# Substitutions in a minibinder designed against a TOBE domain-containing protein

The target was a TOBE domain-containing protein from an unclassified Mesorhizobium, possibly represented by a single domain.

Target sequence: AARAARFVAHFVGNVNMFEGKVAERTDKTARITGATGAQILVENAGNAAAAGADIVFAIRPEKIKVSSKKPADGVNALEGEVYDIAYLGDMTVYHVRLDDGQLVRASALNAARITEDPLTWNDRAWVSFRPDAGVVLTR

Starting binder sequence: SFYAEIILLLAIEYYEDMRDKLDELEYEIRRGEKRGISPELREEYDRTKREFMEFKEFIEELEAEQ

Co-folded model of the target and the binder:
């Protein structure tokens, strides 16, 4: 009970949720359009996520990369501004407000940030993630 | 509820990620047996396995609530 409450609080407080509708399907993928018109590509959407379905794509911060420049392999790359940075021991959590207003948390291990330009408060930033990096649930 | 289903799916995904991490660590330990295994690698494996076993219990509790 106490263990379960601790883990639930972790996921509820940290997960990113992208809400939208399925615009296109292939056998493996779905293109999701949010209310603001932003699009993402997701895998593992399941059969219930037919075109037109309302869905939520939920993704943990550790699956989202943050960078100062647009990623070269930019499948699911969205631009915004860093508005907060939280240091959590060996990890840093970037809080990014995307240009459409969506708030995103992206975490990185501090050791892995050795060679890139550091991001700081008010910098423009890109968040990016693989299509298979999260889970999809239909409403 | 809808959010409970999301939490369960994310927890299962995290469980799978931890299992993959343990497999990688076990492979690295096996590769290093001939030359000696660093204390840092051993400690990382032990810690990760402990956390994995605790999280497995959490998953079982969530599934029981379904």
């Amino acid at each position: 009970a106490a263990r379960a409450a601790r883990f639930v609080a972790h996921f509820v407080g940290n997960v990113n949720m992208f809400e939208g509708k399925v615009a296109e399907r292939t056998d493996k993928t779905a293109r999701i359009t949010g209310a603001t018109g932003a699009q993402i590509l997701v895998e593992n959407a399941g059969n219930a996520a037919a075109a037109g379905a309302d869905i939520v794509f939920a993704i943990r911060p550790e699956k989202i990369k943050v960078s100062s420049k647009k990623p070269a392999d930019g499948v699911n790359a969205l631009e915004g501004e860093v508005y907060d940075i939280a240091y959590l021991g060996d990890m840093t959590v970037y809080h990014v407000r995307l240009d459409d207003g969506q708030l995103v948390r992206a975490s990185a291990l501090n050791a892995a940030r050795i060679t890139e330009d550091p991001l700081t408060w008010n910098d423009r930033a890109w968040v990016s993630f693989r299509p298979d990096a999260g889970v999809v649930l239909t409403r | 509820s809808f959010y409970a289903e999301i939490i369960l799916l994310l927890a299962i995904e995290y469980y799978e990620d931890m299992r993959d991490k343990l497999d990688e660590l076990e492979y690295e330990i096996r590769r290093g047996e001939k030359r000696g295994i660093s204390p840092e690698l051993r400690e990382e494996y032990d810690r990760t396995k402990r956390e994995f076993m605790e999280f497995k219990e959490f998953i079982e509790e969530l599934e029981a609530e379904q």

Nothing was tested experimentally, and all structures and effects on binding are computed predictions.

## Step 1

Binder Ile6 was changed to Met and Leu10 to Arg, both in the first helix. Ile6 had rested against target Met17, Val56 and Leu137, and Leu10 against target Phe11, Val15, Ala58 and Val135.

The variant ranked far worse than the starting design, which remained the baseline. It could not be placed reliably on the target. A charge among the nonpolar neighbors of position 10 was a plausible cause, although the methionine may have contributed.

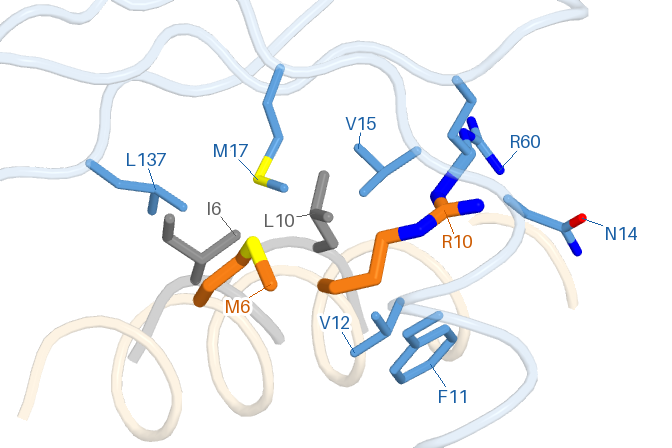
Binder Leu10 to Arg and Ile6 to Met, with old side chains in gray, new ones in orange, and target residues including Phe11, Val15, Met17 and Leu137 in blue. Only one of the repeated predictions is pictured each time, with dashes for its possible hydrogen bonds; the text follows the consensus of the predictions, so the two can differ.

## Step 2

Binder Leu10 to Gln was paired with Glu54 to Tyr in the second helix. Leu10 had occupied the hydrophobic patch around target Phe11 and Val135, while Glu54 had only grazed target Arg3, Arg6 and Phe7.

The pair was computed to be strongly unfavorable and was discarded. No dependable complex emerged. Glutamine is uncharged, so if position 10 was responsible, burying even a neutral polar group there was probably costly.

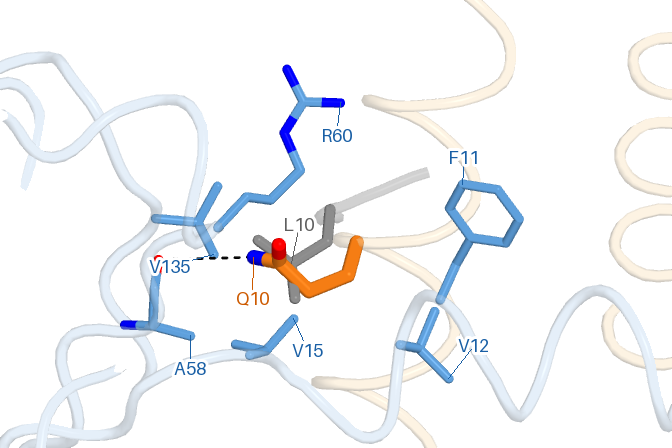
Binder Leu10 to Gln, with target Phe11, Val15, Ala58 and Val135.

## Step 3

The binder received Ile7 to Leu and Phe55 to His. Ile7 had contacted target Phe11 and Val12, and Phe55 had lain against target Phe7 and Phe11.

The ranking was essentially unchanged, and the baseline stood. Leu7 merely brushed target Val8, His55 retained target Phe7, and binder Glu57 lost its salt bridge to target Arg3. The lost contacts thus appeared dispensable.

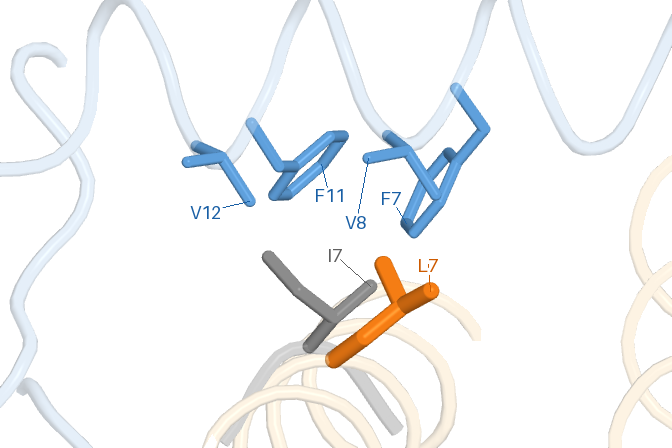
Binder Ile7 to Leu, with target Phe7, Val8, Phe11 and Val12.

## Step 4

This step combined binder Glu5 to Arg and Glu13 to Gln. Glu5 had touched target Leu137, while Glu13 had formed salt bridges with target Arg60 and Lys63 and leaned on target Val135.

The variant ranked better and became the baseline. Arg5 kept the Leu137 contact, and Gln13 formed hydrogen bonds to target Arg60 and the backbone of target Ala133. Elsewhere, binder Leu10 reached Arg60, and binder Glu54 gained packing and a salt bridge with target Arg3. Unlike a carboxylate, an amide can donate as well as accept hydrogen bonds, which may have suited this site, but neither substitution was tested alone.

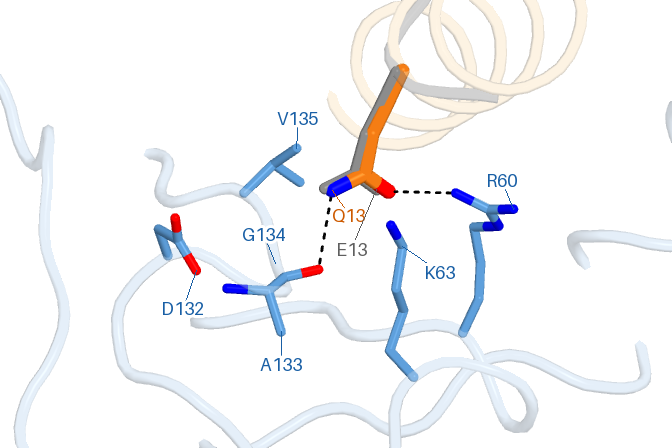
Binder Glu13 to Gln, with target Arg60, Lys63, Ala133 and Val135.

## Step 5

Binder Ala11 was changed to Tyr and Asp17 to Trp. Ala11 had made marginal contact with target Phe11, and Asp17 had formed salt bridges with target Arg60 and Lys63.

The result was a far poorer predicted binder and was not kept. Its position on the target was unresolved. Tryptophan could not replace the ion pairs, and either large ring may have crowded the interface.

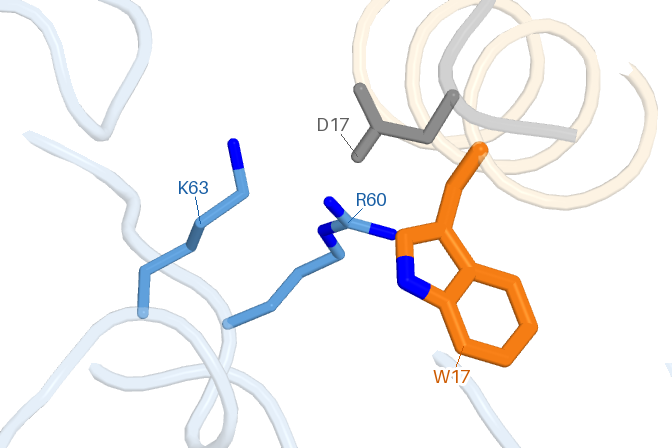
Binder Asp17 to Trp, with target Arg60 and Lys63.

## Step 6

Binder Ala11 to Thr accompanied Gln13 to Ile. The alanine had sat just within reach of target Phe11, and the glutamine had hydrogen-bonded to target Arg60 and the Ala133 backbone.

This combination ranked far below the baseline and was dropped. No credible binding mode was found. An isoleucine side chain cannot make those hydrogen bonds, and two added beta-branched residues may also have destabilized the helix.

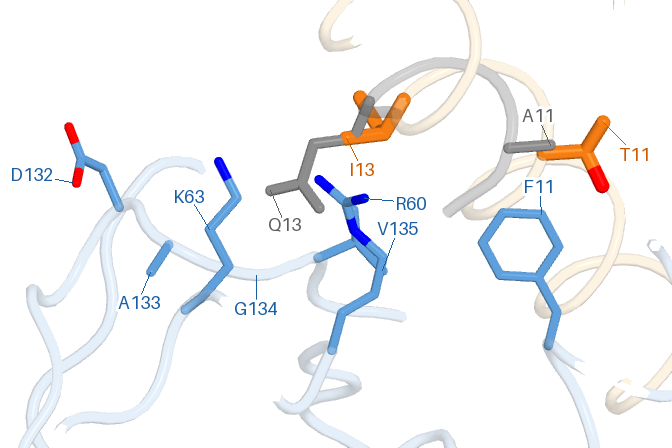
Binder Gln13 to Ile and Ala11 to Thr, with target Phe11, Arg60 and Ala133.

## Step 7

The binder substitutions were Phe2 to Trp, Ile7 to Asp and Gln13 to Met. Phe2 had nestled against target Val56, Leu137, Thr138 and Arg139. Ile7 had touched target Phe11, and Gln13 had linked target Arg60 and Ala133.

Together they were computed to be highly unfavorable, and none was retained. Without a reliable complex, the cause remained open: extra bulk at position 2, a short acidic side chain near a nonpolar surface, or lost hydrogen bonds.

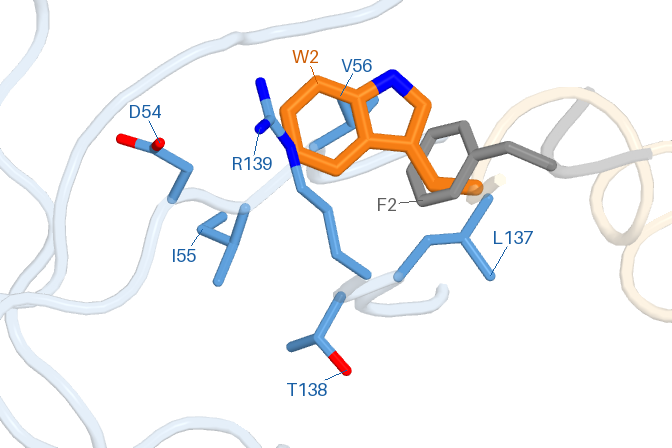
Binder Phe2 to Trp, with target Val56, Leu137, Thr138 and Arg139.

## Step 8

Binder Leu10 to Arg, Gln13 to Tyr and Phe58 to Tyr were introduced together. Leu10 had contacted target Phe11, Val15, Ala58, Arg60 and Val135. Gln13 had bonded to target Arg60 and Ala133, and Phe58 had covered target Ala4, Phe7 and Val8.

The design ranked far worse, leaving the baseline in place. As in step 1, a variant bearing Arg10 could not be positioned with confidence. This again suggested a penalty for burying charge, though the tyrosines confounded the comparison.

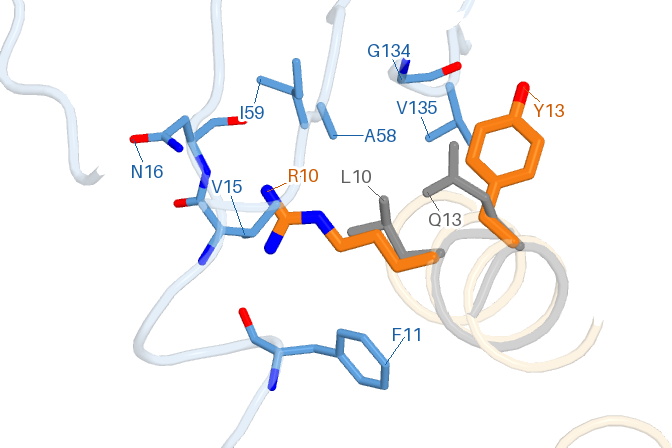
Binder Leu10 to Arg and Gln13 to Tyr, overlaid on the earlier design's pose, with target Phe11, Val15, Ala58 and Val135.

## Step 9

This variant carried binder Gln13 to Phe, Glu54 to His and Glu57 to Gln. Gln13 had hydrogen-bonded to target Arg60 and Ala133, Glu54 had paired with target Arg3, and Glu57 had lacked a consistent partner.

It was a much poorer predicted binder and was set aside. No trustworthy arrangement of the chains was obtained. Removing polar interactions from both helices at once was a possible reason.

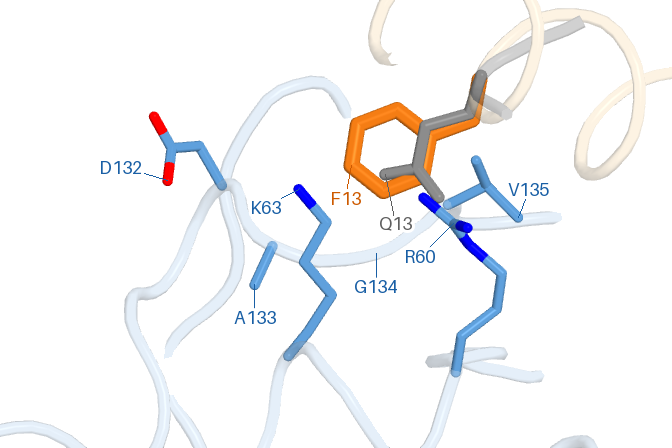
Binder Gln13 to Phe, with target Arg60, Lys63 and Ala133.

## Step 10

Two binder side chains were shortened, Ile6 to Val and Ile7 to Val. Ile6 had met target Met17, Val56 and Leu137, and Ile7 had met target Phe11.

The change was computed to be about neutral and was not adopted. Val6 kept Met17 and Leu137, Val7 lay against target Val8, and binder Arg5 gained a hydrogen bond to the target Thr138 backbone. Smaller nonpolar residues seemed adequate here, unless the new bond masked a loss.

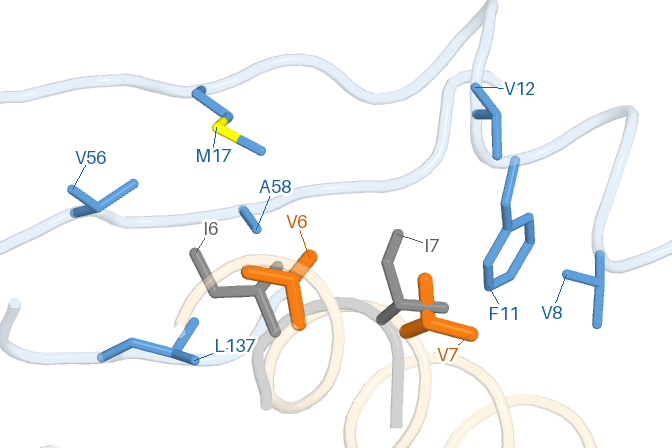
Binder Ile6 to Val and Ile7 to Val, with target Val8, Phe11, Met17, Val56 and Leu137.

## Step 11

Binder Gln13 was changed to Met and Glu57 to Arg. Gln13 had bridged target Arg60 and the Ala133 backbone, whereas Glu57 had made no persistent contact.

The variant ranked worse and was rejected. Met13 lay against target Ala133 and Gly134 without the hydrogen bonds, binder Leu10 lost Arg60, and Arg57 found no stable partner. Nonpolar packing at position 13 was probably a poor replacement for hydrogen bonding, although the charge reversal could have acted indirectly.

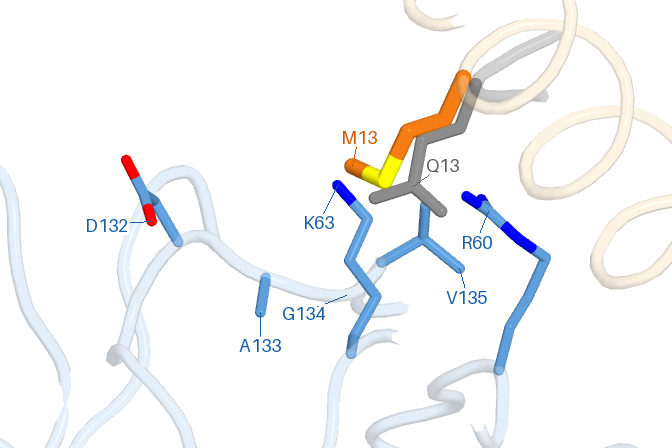
Binder Gln13 to Met, with target Arg60, Ala133 and Gly134.

## Step 12

Binder Arg5 to Tyr was combined with Gln13 to Tyr. Arg5 had rested on target Leu137, and Gln13 had engaged target Arg60 and Ala133.

The pair was computed to be very unfavorable, so the baseline was kept. The bound geometry was uncertain. A rigid phenol at position 13 probably could not reproduce the amide's hydrogen bonds, though Tyr5 may have added to the loss.

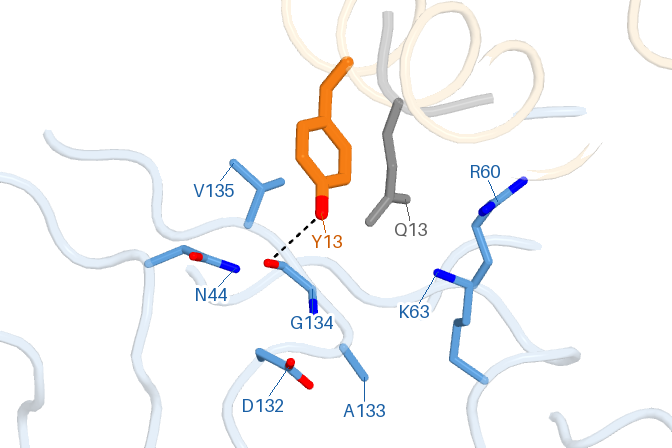
Binder Gln13 to Tyr, with target Asn44, Arg60, Lys63 and Ala133.

## Step 13

The binder received Ile6 to Leu and Phe58 to Tyr. Ile6 had contacted target Met17, Val56 and Leu137, and Phe58 had lain on the target helix bearing Ala4, Phe7 and Val8.

This was a better predicted binder, and both substitutions entered the baseline. Leu6 retained only Leu137, while Tyr58 covered target Ala4, Ala5 and Val8. Binder Tyr3 lost target Met17, and binder Ile7 and Leu10 lost target Phe11. These contacts suggested a shifted fit but did not explain the gain. Leucine's helical preference or tyrosine's tolerance of partial exposure may have helped.

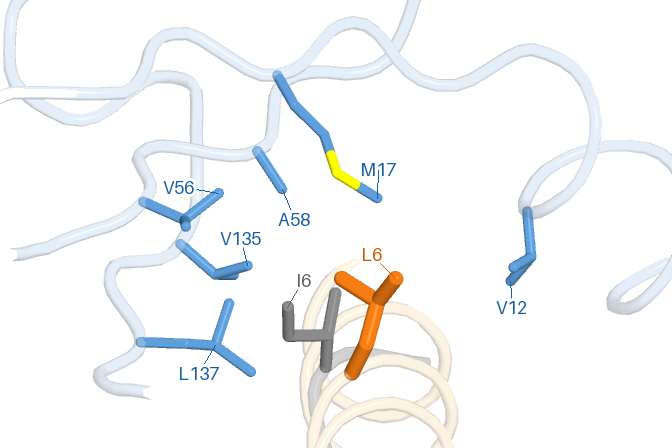
Binder Ile6 to Leu, with target Met17, Val56 and Leu137.

## Step 14

Binder Arg5 was changed to Tyr and Glu54 to Pro. In this baseline, Arg5 had hydrogen-bonded to the target Thr138 backbone, and Glu54 had formed a salt bridge with target Arg3.

The design ranked worse and was not carried forward. Tyr5 lay against target Leu137 and Pro54 against Arg3. Binder Phe2 gained target Thr138, and binder Tyr3 gained target Met17 and a hydrogen bond to target Arg139. These additions apparently did not offset the lost polar interactions or possible helix distortion by proline.

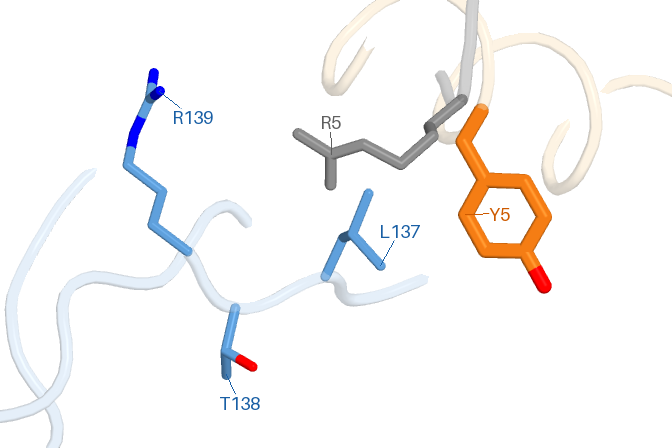
Binder Arg5 to Tyr, with target Leu137, Thr138 and Arg139.

## Step 15

Binder Phe2 to His was paired with Glu54 to Arg. Phe2 had contacted target Val56, Leu137 and Arg139, and Glu54 had been ion-paired with target Arg3.

The substitutions were computed to be unfavorable and were discarded. His2 lost Val56, and Arg54 brought a positive charge close to Arg3. Binder Leu6 gained target Met17, while binder Leu9 lost Leu137. Charge repulsion and reduced hydrophobic packing were both plausible causes.

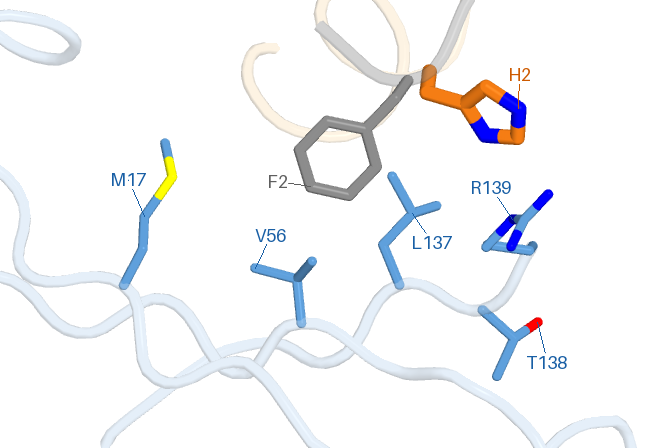
Binder Phe2 to His, with target Met17, Val56, Leu137 and Arg139.

## Step 16

This step introduced binder Ile7 to Glu, Tyr14 to Phe and Phe55 to Thr. Ile7 had touched target Val8 and Val12, Tyr14 target Phe7 and Phe11, and Phe55 target Ala4 and Val8.

The variant ranked better and replaced the baseline. Glu7 kept Val8, Phe14 kept both aromatic partners, and Thr55 only skimmed Ala4. Binder Phe2 gained target Met17, and binder Leu10 regained target Phe11. Removing a hydroxyl and a bulky ring may have let the first helix settle more favorably, but no single substitution could be credited.

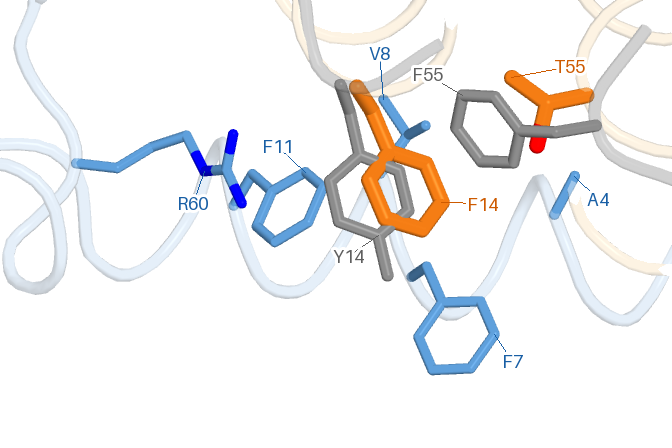
Binder Tyr14 to Phe and Phe55 to Thr, with target Ala4, Phe7, Val8 and Phe11.

## Step 17

Binder Leu10 was changed to Lys and Glu54 to Asp. Leu10 had sat among target Phe11, Val12, Arg60 and Val135, while Glu54 had only lightly touched target Ala1, Arg3 and Ala4.

A far poorer predicted binder resulted, and the baseline held. No convincing complex was obtained. Lysine would put a positive charge in a largely nonpolar site beside Arg60, a likelier cause than shortening a peripheral acid.

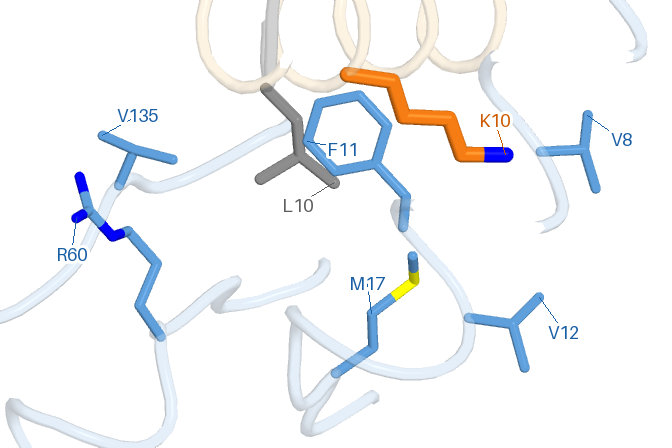
Binder Leu10 to Lys, with target Phe11, Val12, Arg60 and Val135.

## Step 18

Binder Leu9 to Val accompanied Glu51 to Leu. Leu9 had rested on target Val135 and Leu137, and Glu51 on target Phe7.

The variant ranked about level with the baseline and was not adopted. Both new side chains kept the same partners, which may explain the tolerance. Binder Phe2 exchanged target Met17 for Thr138, and binder Leu6 gained target Ala58. Binder Glu7 and Ala11 lost target Val8, while Glu7 gained a hydrogen bond to the target His10 backbone.

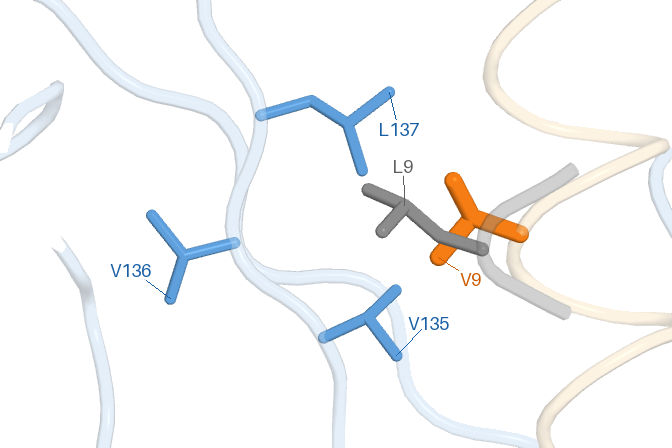
Binder Leu9 to Val, with target Val135, Val136 and Leu137.

## The best design and the target's preferences

The baseline from step 16 was the best overall and ranked far better than the start, with a confidently predicted interface. It carried Glu5 to Arg, Ile6 to Leu, Ile7 to Glu, Glu13 to Gln, Tyr14 to Phe, Phe55 to Thr and Phe58 to Tyr.

Final binder sequence: SFYARLELLLAIQFYEDMRDKLDELEYEIRRGEKRGISPELREEYDRTKREFMETKEYIEELEAEQ

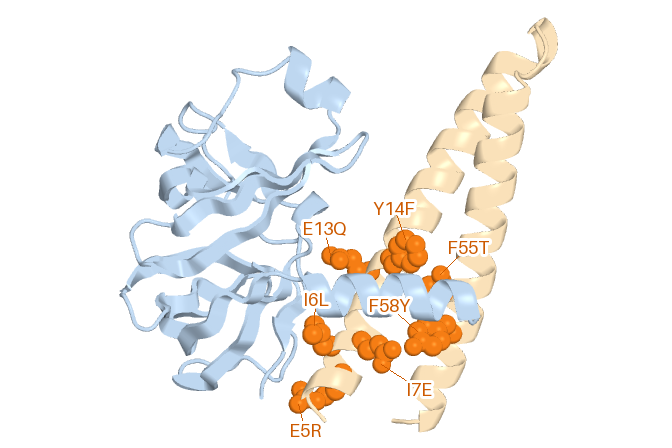
The whole final complex, with the target in pale blue, the binder in pale orange and side chains that differ from the start as orange spheres.

The predictions favored a hydrophobic face on the binder's first helix. Phe2, Leu6 and Leu9 together covered target strand residues Met17, Val56, Val135 and Leu137. Leu10 sat among target Phe11, Val12, Arg60 and Val135, and Phe14 met target Phe7 and Phe11. From the second helix, aromatic Tyr58 covered target Ala4, Ala5 and Val8.

Beside this face, the favored design placed an amide at binder position 13 for target Arg60 and the Ala133 backbone, an acid at 17 for target Arg60 and Lys63, and arginine at 5 for the target Thr138 backbone. Binder positions 6 and 9 tolerated more than one branched aliphatic residue, and 7 and 55 accepted some polar ones.

Because substitutions were always combined, the cautions are inferences. The predictions most consistently disfavored polar or positively charged residues at binder position 10 and nonpolar or aromatic residues at 13. On thinner evidence, they also argued against replacing binder Phe2 or Asp17, enlarging Ala11, or placing proline or a positive charge at 54, opposite target Arg3.